# Binder mutations against 60S ribosomal protein L27

Target, 60S ribosomal protein L27: GKVHENRGKVVLVLNIDDGTSDRPYSHALVAGIDRYPRKVTAAMGKKKIAKRSKIKSFVKVYNYNHLMPTRYSVDIPLDKTVVNKDVFRDPALKRKARREAKVKFEERYKTGKNKWFFQKLRF

Starting binder: SRREARRHERRITRDLSRLANRLNREVDPQNIAALRRAIRTLRRARRAASRKIKRLGLSKRFYNRIMGRFEENIQIYQDRIAELQ

Co-folded model of the target and the binder:
Amino acid sequence: GKVHENRGKVVLVLNIDDGTSDRPYSHALVAGIDRYPRKVTAAMGKKKIAKRSKIKSFVKVYNYNHLMPTRYSVDIPLDKTVVNKDVFRDPALKRKARREAKVKFEERYKTGKNKWFFQKLRF
Amino acid sequence: SRREARRHERRITRDLSRLANRLNREVDPQNIAALRRAIRTLRRARRAASRKIKRLGLSKRFYNRIMGRFEENIQIYQDRIAELQ
Repeated sequence: GKVHENRGKVVLVLNIDDGTSDRPYSHALVAGIDRYPRKVTAAMGKKKIAKRSKIKSFVKVYNYNHLMPTRYSVDIPLDKTVVNKDVFRDPALKRKARREAKVKFEERYKTGKNKWFFQKLRF
Repeated sequence: SRREARRHERRITRDLSRLANRLNREVDPQNIAALRRAIRTLRRARRAASRKIKRLGLSKRFYNRIMGRFEENIQIYQDRIAELQ
């Protein structure tokens, strides 16, 4: 999927819905990263690698007009039955959606692919 | 006091996080010149942070943590430059 940006954070756009009479603008369901993983090396032990590879994810619906397109795309498949717009009606479903994104992002990070999606400065 | 030290640590970390967020937003990861400028900015900020932490008498543990985080952040941009060359 296409990668967009909002306020210095990159987001993966999962779905775009047309506007309604209540919300007359396009809505984008996105998944992104709140807390980025830290750099790991082959010299680190397994415990340290696991700790530094943790990602805090989010799911959100944005006004599509507030997202800035980038030239980047990533192919990180999220389960659409778990991550969809209906999850915002129920906090438990939202937590499961965030966990699905977290699991899939961590899996991709550990492969070393799409490094730019996971590389942000952090203090 | 210990409370004053924690307040200073939080303020320093917040200010550095704001810098990191600005660089994350502004720096084109495909532009070597922009990456080099960002590294210079980080190095200047590292020197200023080092002086401030020492002047305020903050712990060695906090100093090492902040310096280590600068090292990691600078390495991100250095690695990107190496990939583009």

All structures are computed, and every effect comes from comparing predicted interfaces rather than from measurement.

## 1. Phe70 to His and Arg80 to Glu

Mutating binder Phe70 to His and Arg80 to Glu is predicted to weaken binding greatly. In the starting design, which remains the incumbent, both lie in helix 3: Phe70 packs against target Phe123, and Arg80 grazes target Trp116 and Gln119. The candidate cannot be placed reliably, and the cost of the more polar ring cannot be separated from that of the charge reversal.

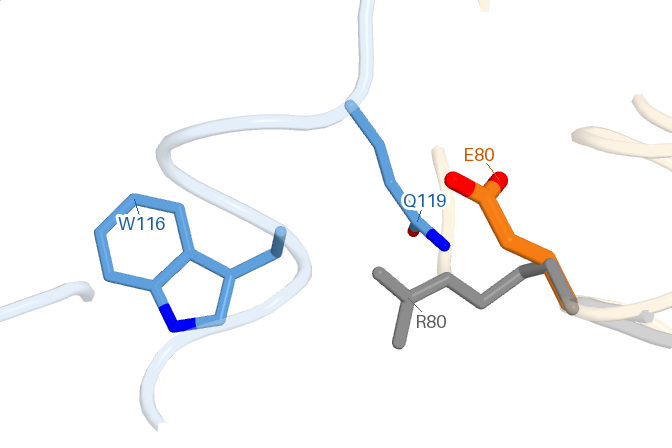
Arg80 to Glu, overlaid on the earlier pose near target Trp116 and Gln119, with the old side chain gray, the new one orange and target residues blue. Throughout, dashed lines are the polar contacts of just the one model drawn; only those that persist from model to model count as bonds in the text.

## 2. Asn21 to Asp

Changing binder Asn21 to Asp leaves predicted binding essentially unchanged. Neither side chain makes a lasting target contact from this helix 1 position, so the added charge probably has no partner. The incumbent stays.

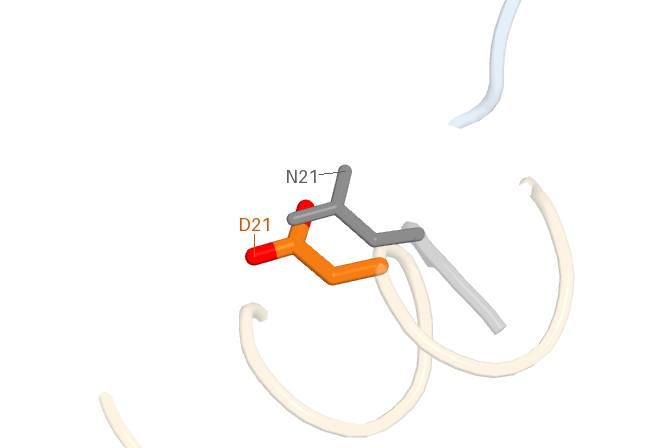
Asn21 to Asp, with no target residue close enough to draw.

## 3. Gln30 to Ile

Binder Gln30 to Ile is expected to bind about as well as the incumbent and is not kept. Both loop residues rest against target Arg71, suggesting that this contact does not need the amide.

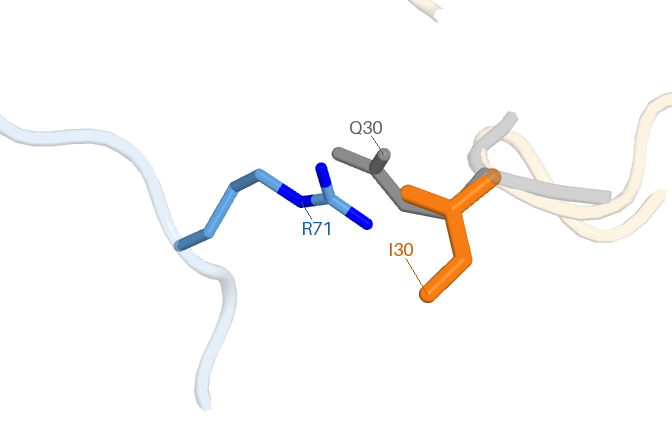
Gln30 to Ile beside target Arg71, with the old binder overlaid on the new pose.

## 4. Val27 to Thr

With Val27 mutated to Thr, the candidate is expected to be a stronger binder and becomes the incumbent. Neither residue consistently touches the target from this binder loop, so contacts do not explain the gain.

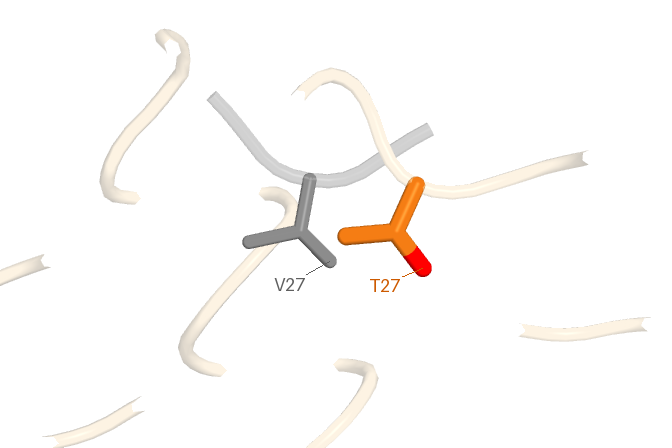
Val27 to Thr, with no target residue within drawing range.

## 5. Asn24 to Tyr and Tyr77 to Phe

Together, binder Asn24 to Tyr and Tyr77 to Phe are predicted to strengthen binding, and both are carried forward. In helix 1, Asn24 touches target Lys120 and Leu121 and hydrogen-bonds to the Leu121 backbone. The larger Tyr24 reaches target Val10, Thr70, Trp116 and Leu121, bonding to the Trp116 backbone instead. In helix 3, Phe77 keeps the contact with target Leu121 and adds Trp116.

The pose shifts: binder Arg25 gains a salt bridge to target Glu5, while binder Leu23 leaves target Leu121 and binder Gln30 leaves target Arg71. Broader aromatic packing plausibly helps, but neither mutation can be credited alone.

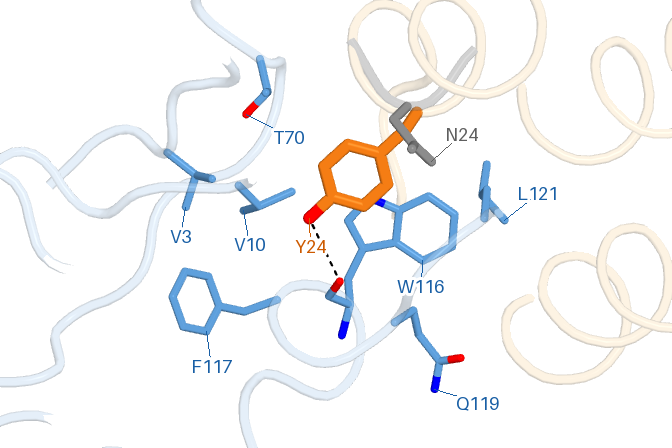
Asn24 to Tyr among target Val10, Thr70, Trp116 and Leu121, with the old binder overlaid on the new pose.

## 6. Ser17 to Phe and Thr27 to Asp

The candidate combining Ser17 to Phe with Thr27 to Asp is expected to be a much weaker binder and is discarded. In the incumbent, Ser17 of helix 1 only brushes target Phe123, and Thr27 now brushes target Arg71. No dependable pose emerges, so either the added bulk or the new loop charge could be responsible.

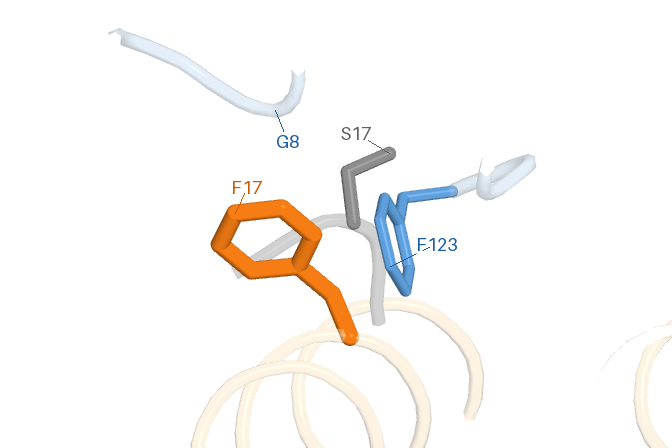
Ser17 to Phe near target Gly8 and Phe123.

## 7. Asn73 to Phe

Binder Asn73 to Phe is predicted to weaken binding sharply and is dropped. From helix 3, Asn73 lies against target Leu121 and hydrogen-bonds to the backbone of target Arg122. A phenyl ring cannot make that bond and needs more room, which may explain why the candidate has no credible pose.

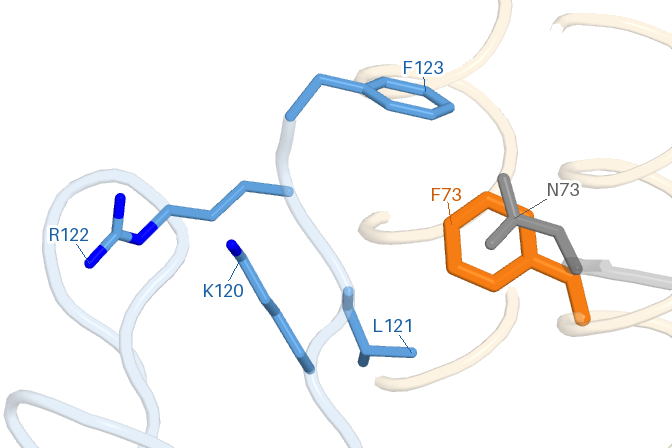
Asn73 to Phe alongside target Lys120, Leu121, Arg122 and Phe123.

## 8. Arg80 to Asn

Mutating Arg80 to Asn yields what is expected to be a much stronger binder, and a new incumbent. Binder Arg80 packs against target Trp116; Asn80 preserves that contact and adds a hydrogen bond to target Gln119. The short amide appears well matched to this polar partner, outweighing a lost contact between binder Arg25 and target Thr70.

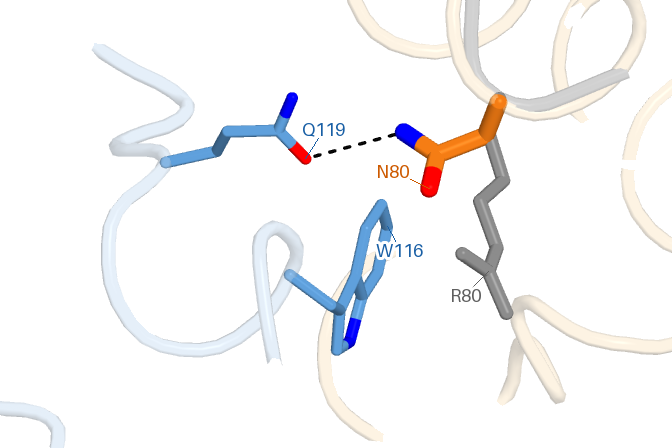
Arg80 to Asn next to target Trp116 and Gln119.

## 9. Arg25 to Leu and Phe70 to Met

Binder Arg25 to Leu with Phe70 to Met is predicted to weaken binding substantially, so the incumbent stands. Arg25, in helix 1, forms a salt bridge with target Glu5, touches target Met68 and shares a backbone hydrogen bond with target Arg71. Leucine cannot supply the charge, and methionine removes the ring facing target Phe123. Either loss might account for the unresolved pose.

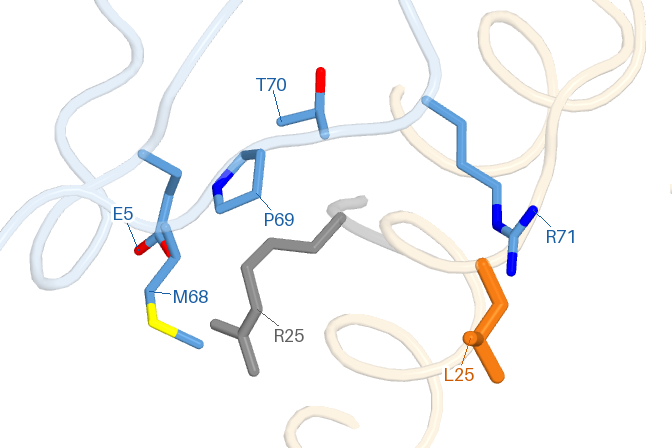
Arg25 to Leu, overlaid on the earlier pose near target Glu5, Met68 and Arg71.

## 10. Ala20 to Trp

A far weaker binder is expected from Ala20 to Trp, which is not retained. Binder Ala20 sits in helix 1 against target Leu121 and Phe123. The candidate finds no reliable placement, probably because an indole cannot fit where a methyl group already meets the target.

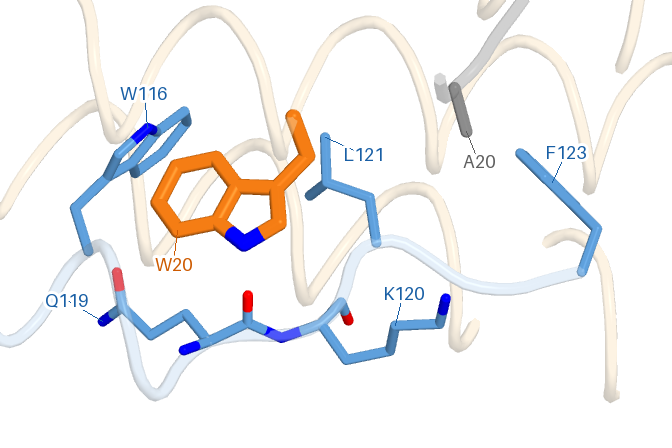
Ala20 to Trp, overlaid on the earlier pose by target Leu121 and Phe123.

## 11. Ala20 to Phe and Asp28 to Gln

Pairing binder Ala20 to Phe with Asp28 to Gln is predicted to weaken binding severely, and neither is kept. Phenylalanine again adds bulk facing target Leu121 and Phe123, while glutamine removes a negative loop charge lying against target Arg71. The pose is uncertain. Crowding would fit the tryptophan result, but the loop mutation may also contribute.

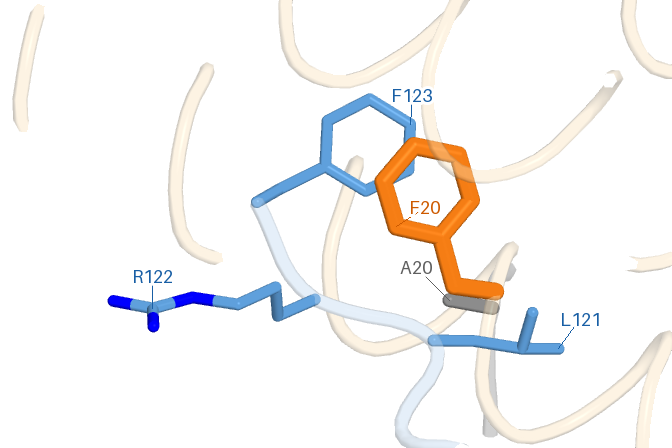
Ala20 to Phe, overlaid on the earlier pose near target Leu121, Arg122 and Phe123.

## 12. Leu16 to Phe

With Leu16 changed to Phe, the candidate is expected to be a much weaker binder and is set aside. Both helix 1 side chains contact target Phe123, but the pose moves. Binder Ser17 and Asn21 gain contacts with that residue, whereas binder Ala20 loses target Leu121, and binder Tyr24 loses its packing and hydrogen bond with target Trp116. The larger ring seems to be accommodated at the expense of more valuable contacts.

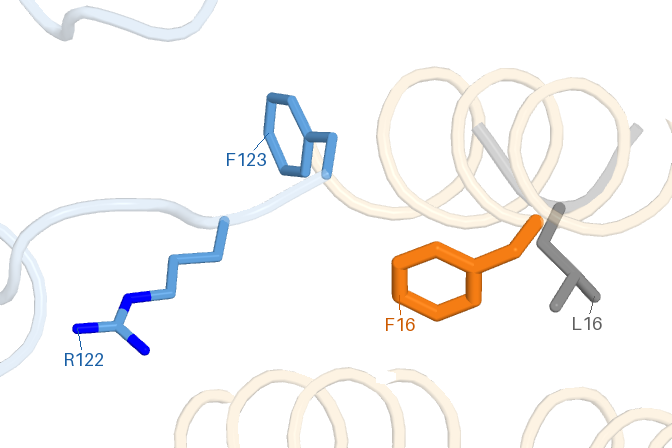
Leu16 to Phe near target Arg122 and Phe123, with the old binder overlaid on the new pose.

## 13. Tyr24 to Ser and Glu83 to Asp

Binder Tyr24 to Ser plus Glu83 to Asp is predicted to weaken binding markedly and is not adopted. Serine is presumably too small to span target Val10, Thr70, Trp116 and Leu121, and aspartate shortens the helix 3 side chain that forms a salt bridge with target Lys115. No trustworthy pose results, and the two effects remain entangled.

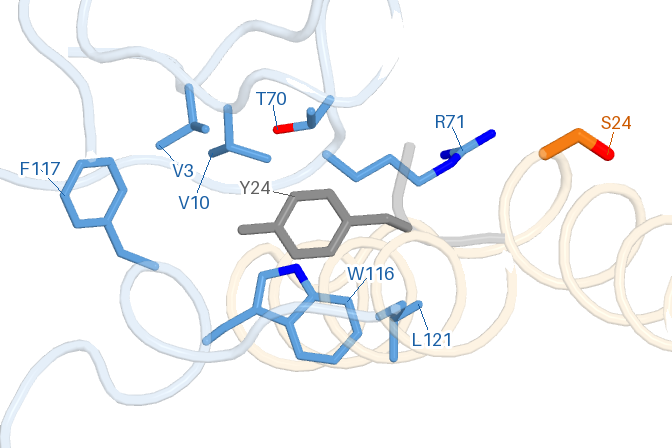
Tyr24 to Ser, overlaid on the earlier pose among target Val10, Thr70, Trp116 and Leu121.

## 14. Asn80 to Ser

Asn80 to Ser gives what is expected to be a far weaker binder, so asparagine stays. Binder Ser80 only skims target Trp116 and lacks the hydrogen bond to target Gln119. With arginine also inferior, the position appears to need a polar group of the right reach.

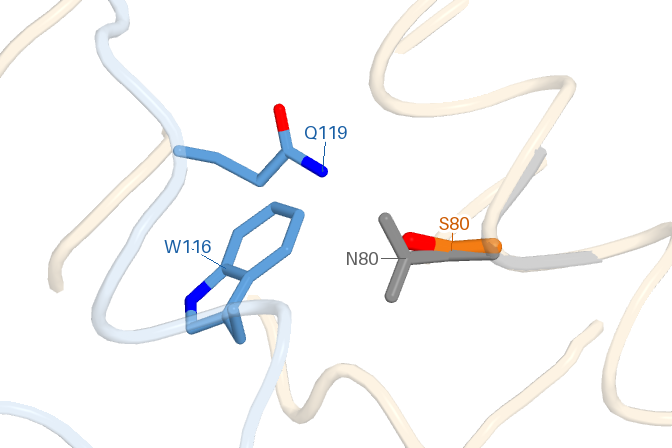
Asn80 to Ser beside target Trp116 and Gln119.

## 15. Phe77 to Lys

Binder Phe77 to Lys is predicted to weaken binding, and the incumbent holds. Lysine retains contact with target Trp116 but loses Leu121, as might be expected of a slender, charged chain on a hydrophobic patch. Binder Ala20 also loses target Leu121, and new hydrogen bonds from binder Ser17 and Asn21 apparently fail to compensate.

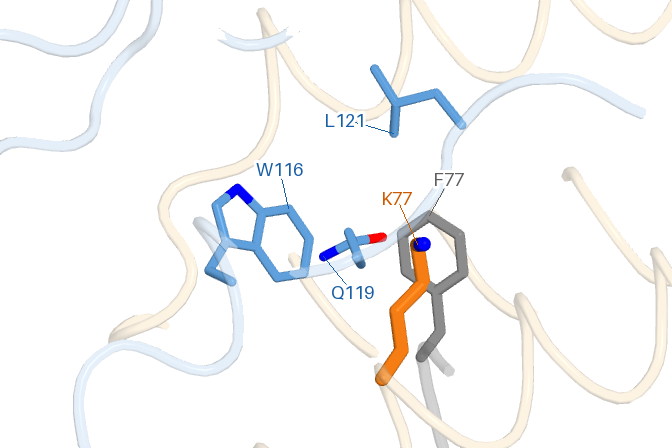
Phe77 to Lys near target Trp116, Gln119 and Leu121.

## 16. Phe70 to Val

Mutating binder Phe70 to Val is predicted to weaken binding greatly and is rejected. The candidate has no well-defined pose. This lone mutation suggests that hydrophobicity is not enough and that the ring's size or shape matters against target Phe123, consistent with the paired histidine and methionine candidates.

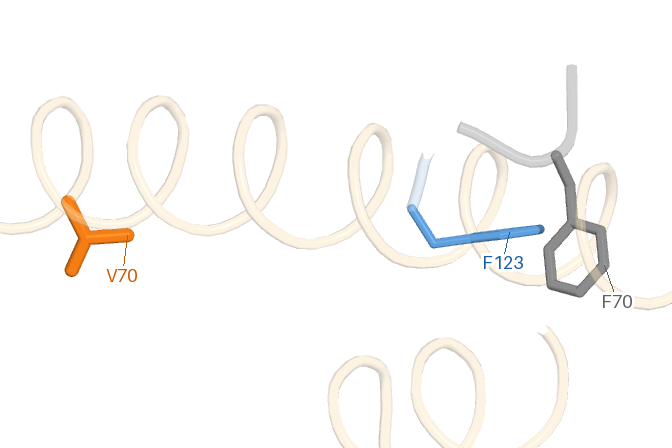
Phe70 to Val, overlaid on the earlier pose beside target Phe123.

## Final design and target preferences

The best design is candidate 8, carrying Asn24 to Tyr, Val27 to Thr, Tyr77 to Phe and Arg80 to Asn. Its interface is confidently modelled, and it is expected to be a much stronger binder than the start.

Final binder: SRREARRHERRITRDLSRLANRLYRETDPQNIAALRRAIRTLRRARRAASRKIKRLGLSKRFYNRIMGRFEENIQIFQDNIAELQ

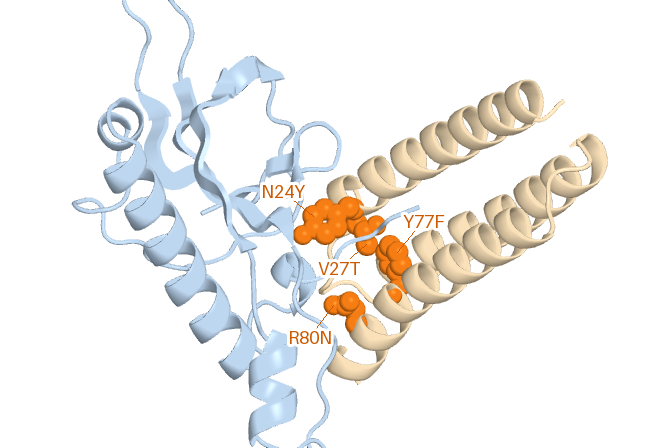
The final complex, with the target pale blue, the binder pale orange and side chains that differ from the start as orange spheres.

The predictions favor close packing of binder helices 1 and 3 around target Trp116, Leu121 and Phe123. On the binder, this means aromatic Tyr24 and Phe77 at Trp116 and Leu121, with aromatic Phe70, aliphatic Leu16 and small Ala20 at Phe123. Amides suit the neighboring polar sites, where binder Asn73 bonds to the target Arg122 backbone and binder Asn80 to target Gln119.

Salt bridges join binder Arg25, Asp79 and Glu83 to target Glu5, Lys39 and Lys115, respectively, though none is tested alone. Threonine is preferred over valine at binder position 27, for no evident structural reason.

The predictions disfavor bulky rings at binder positions 16, 20 and 73, a small side chain at 70, lysine at 77, and either arginine or serine in place of the amide at 80.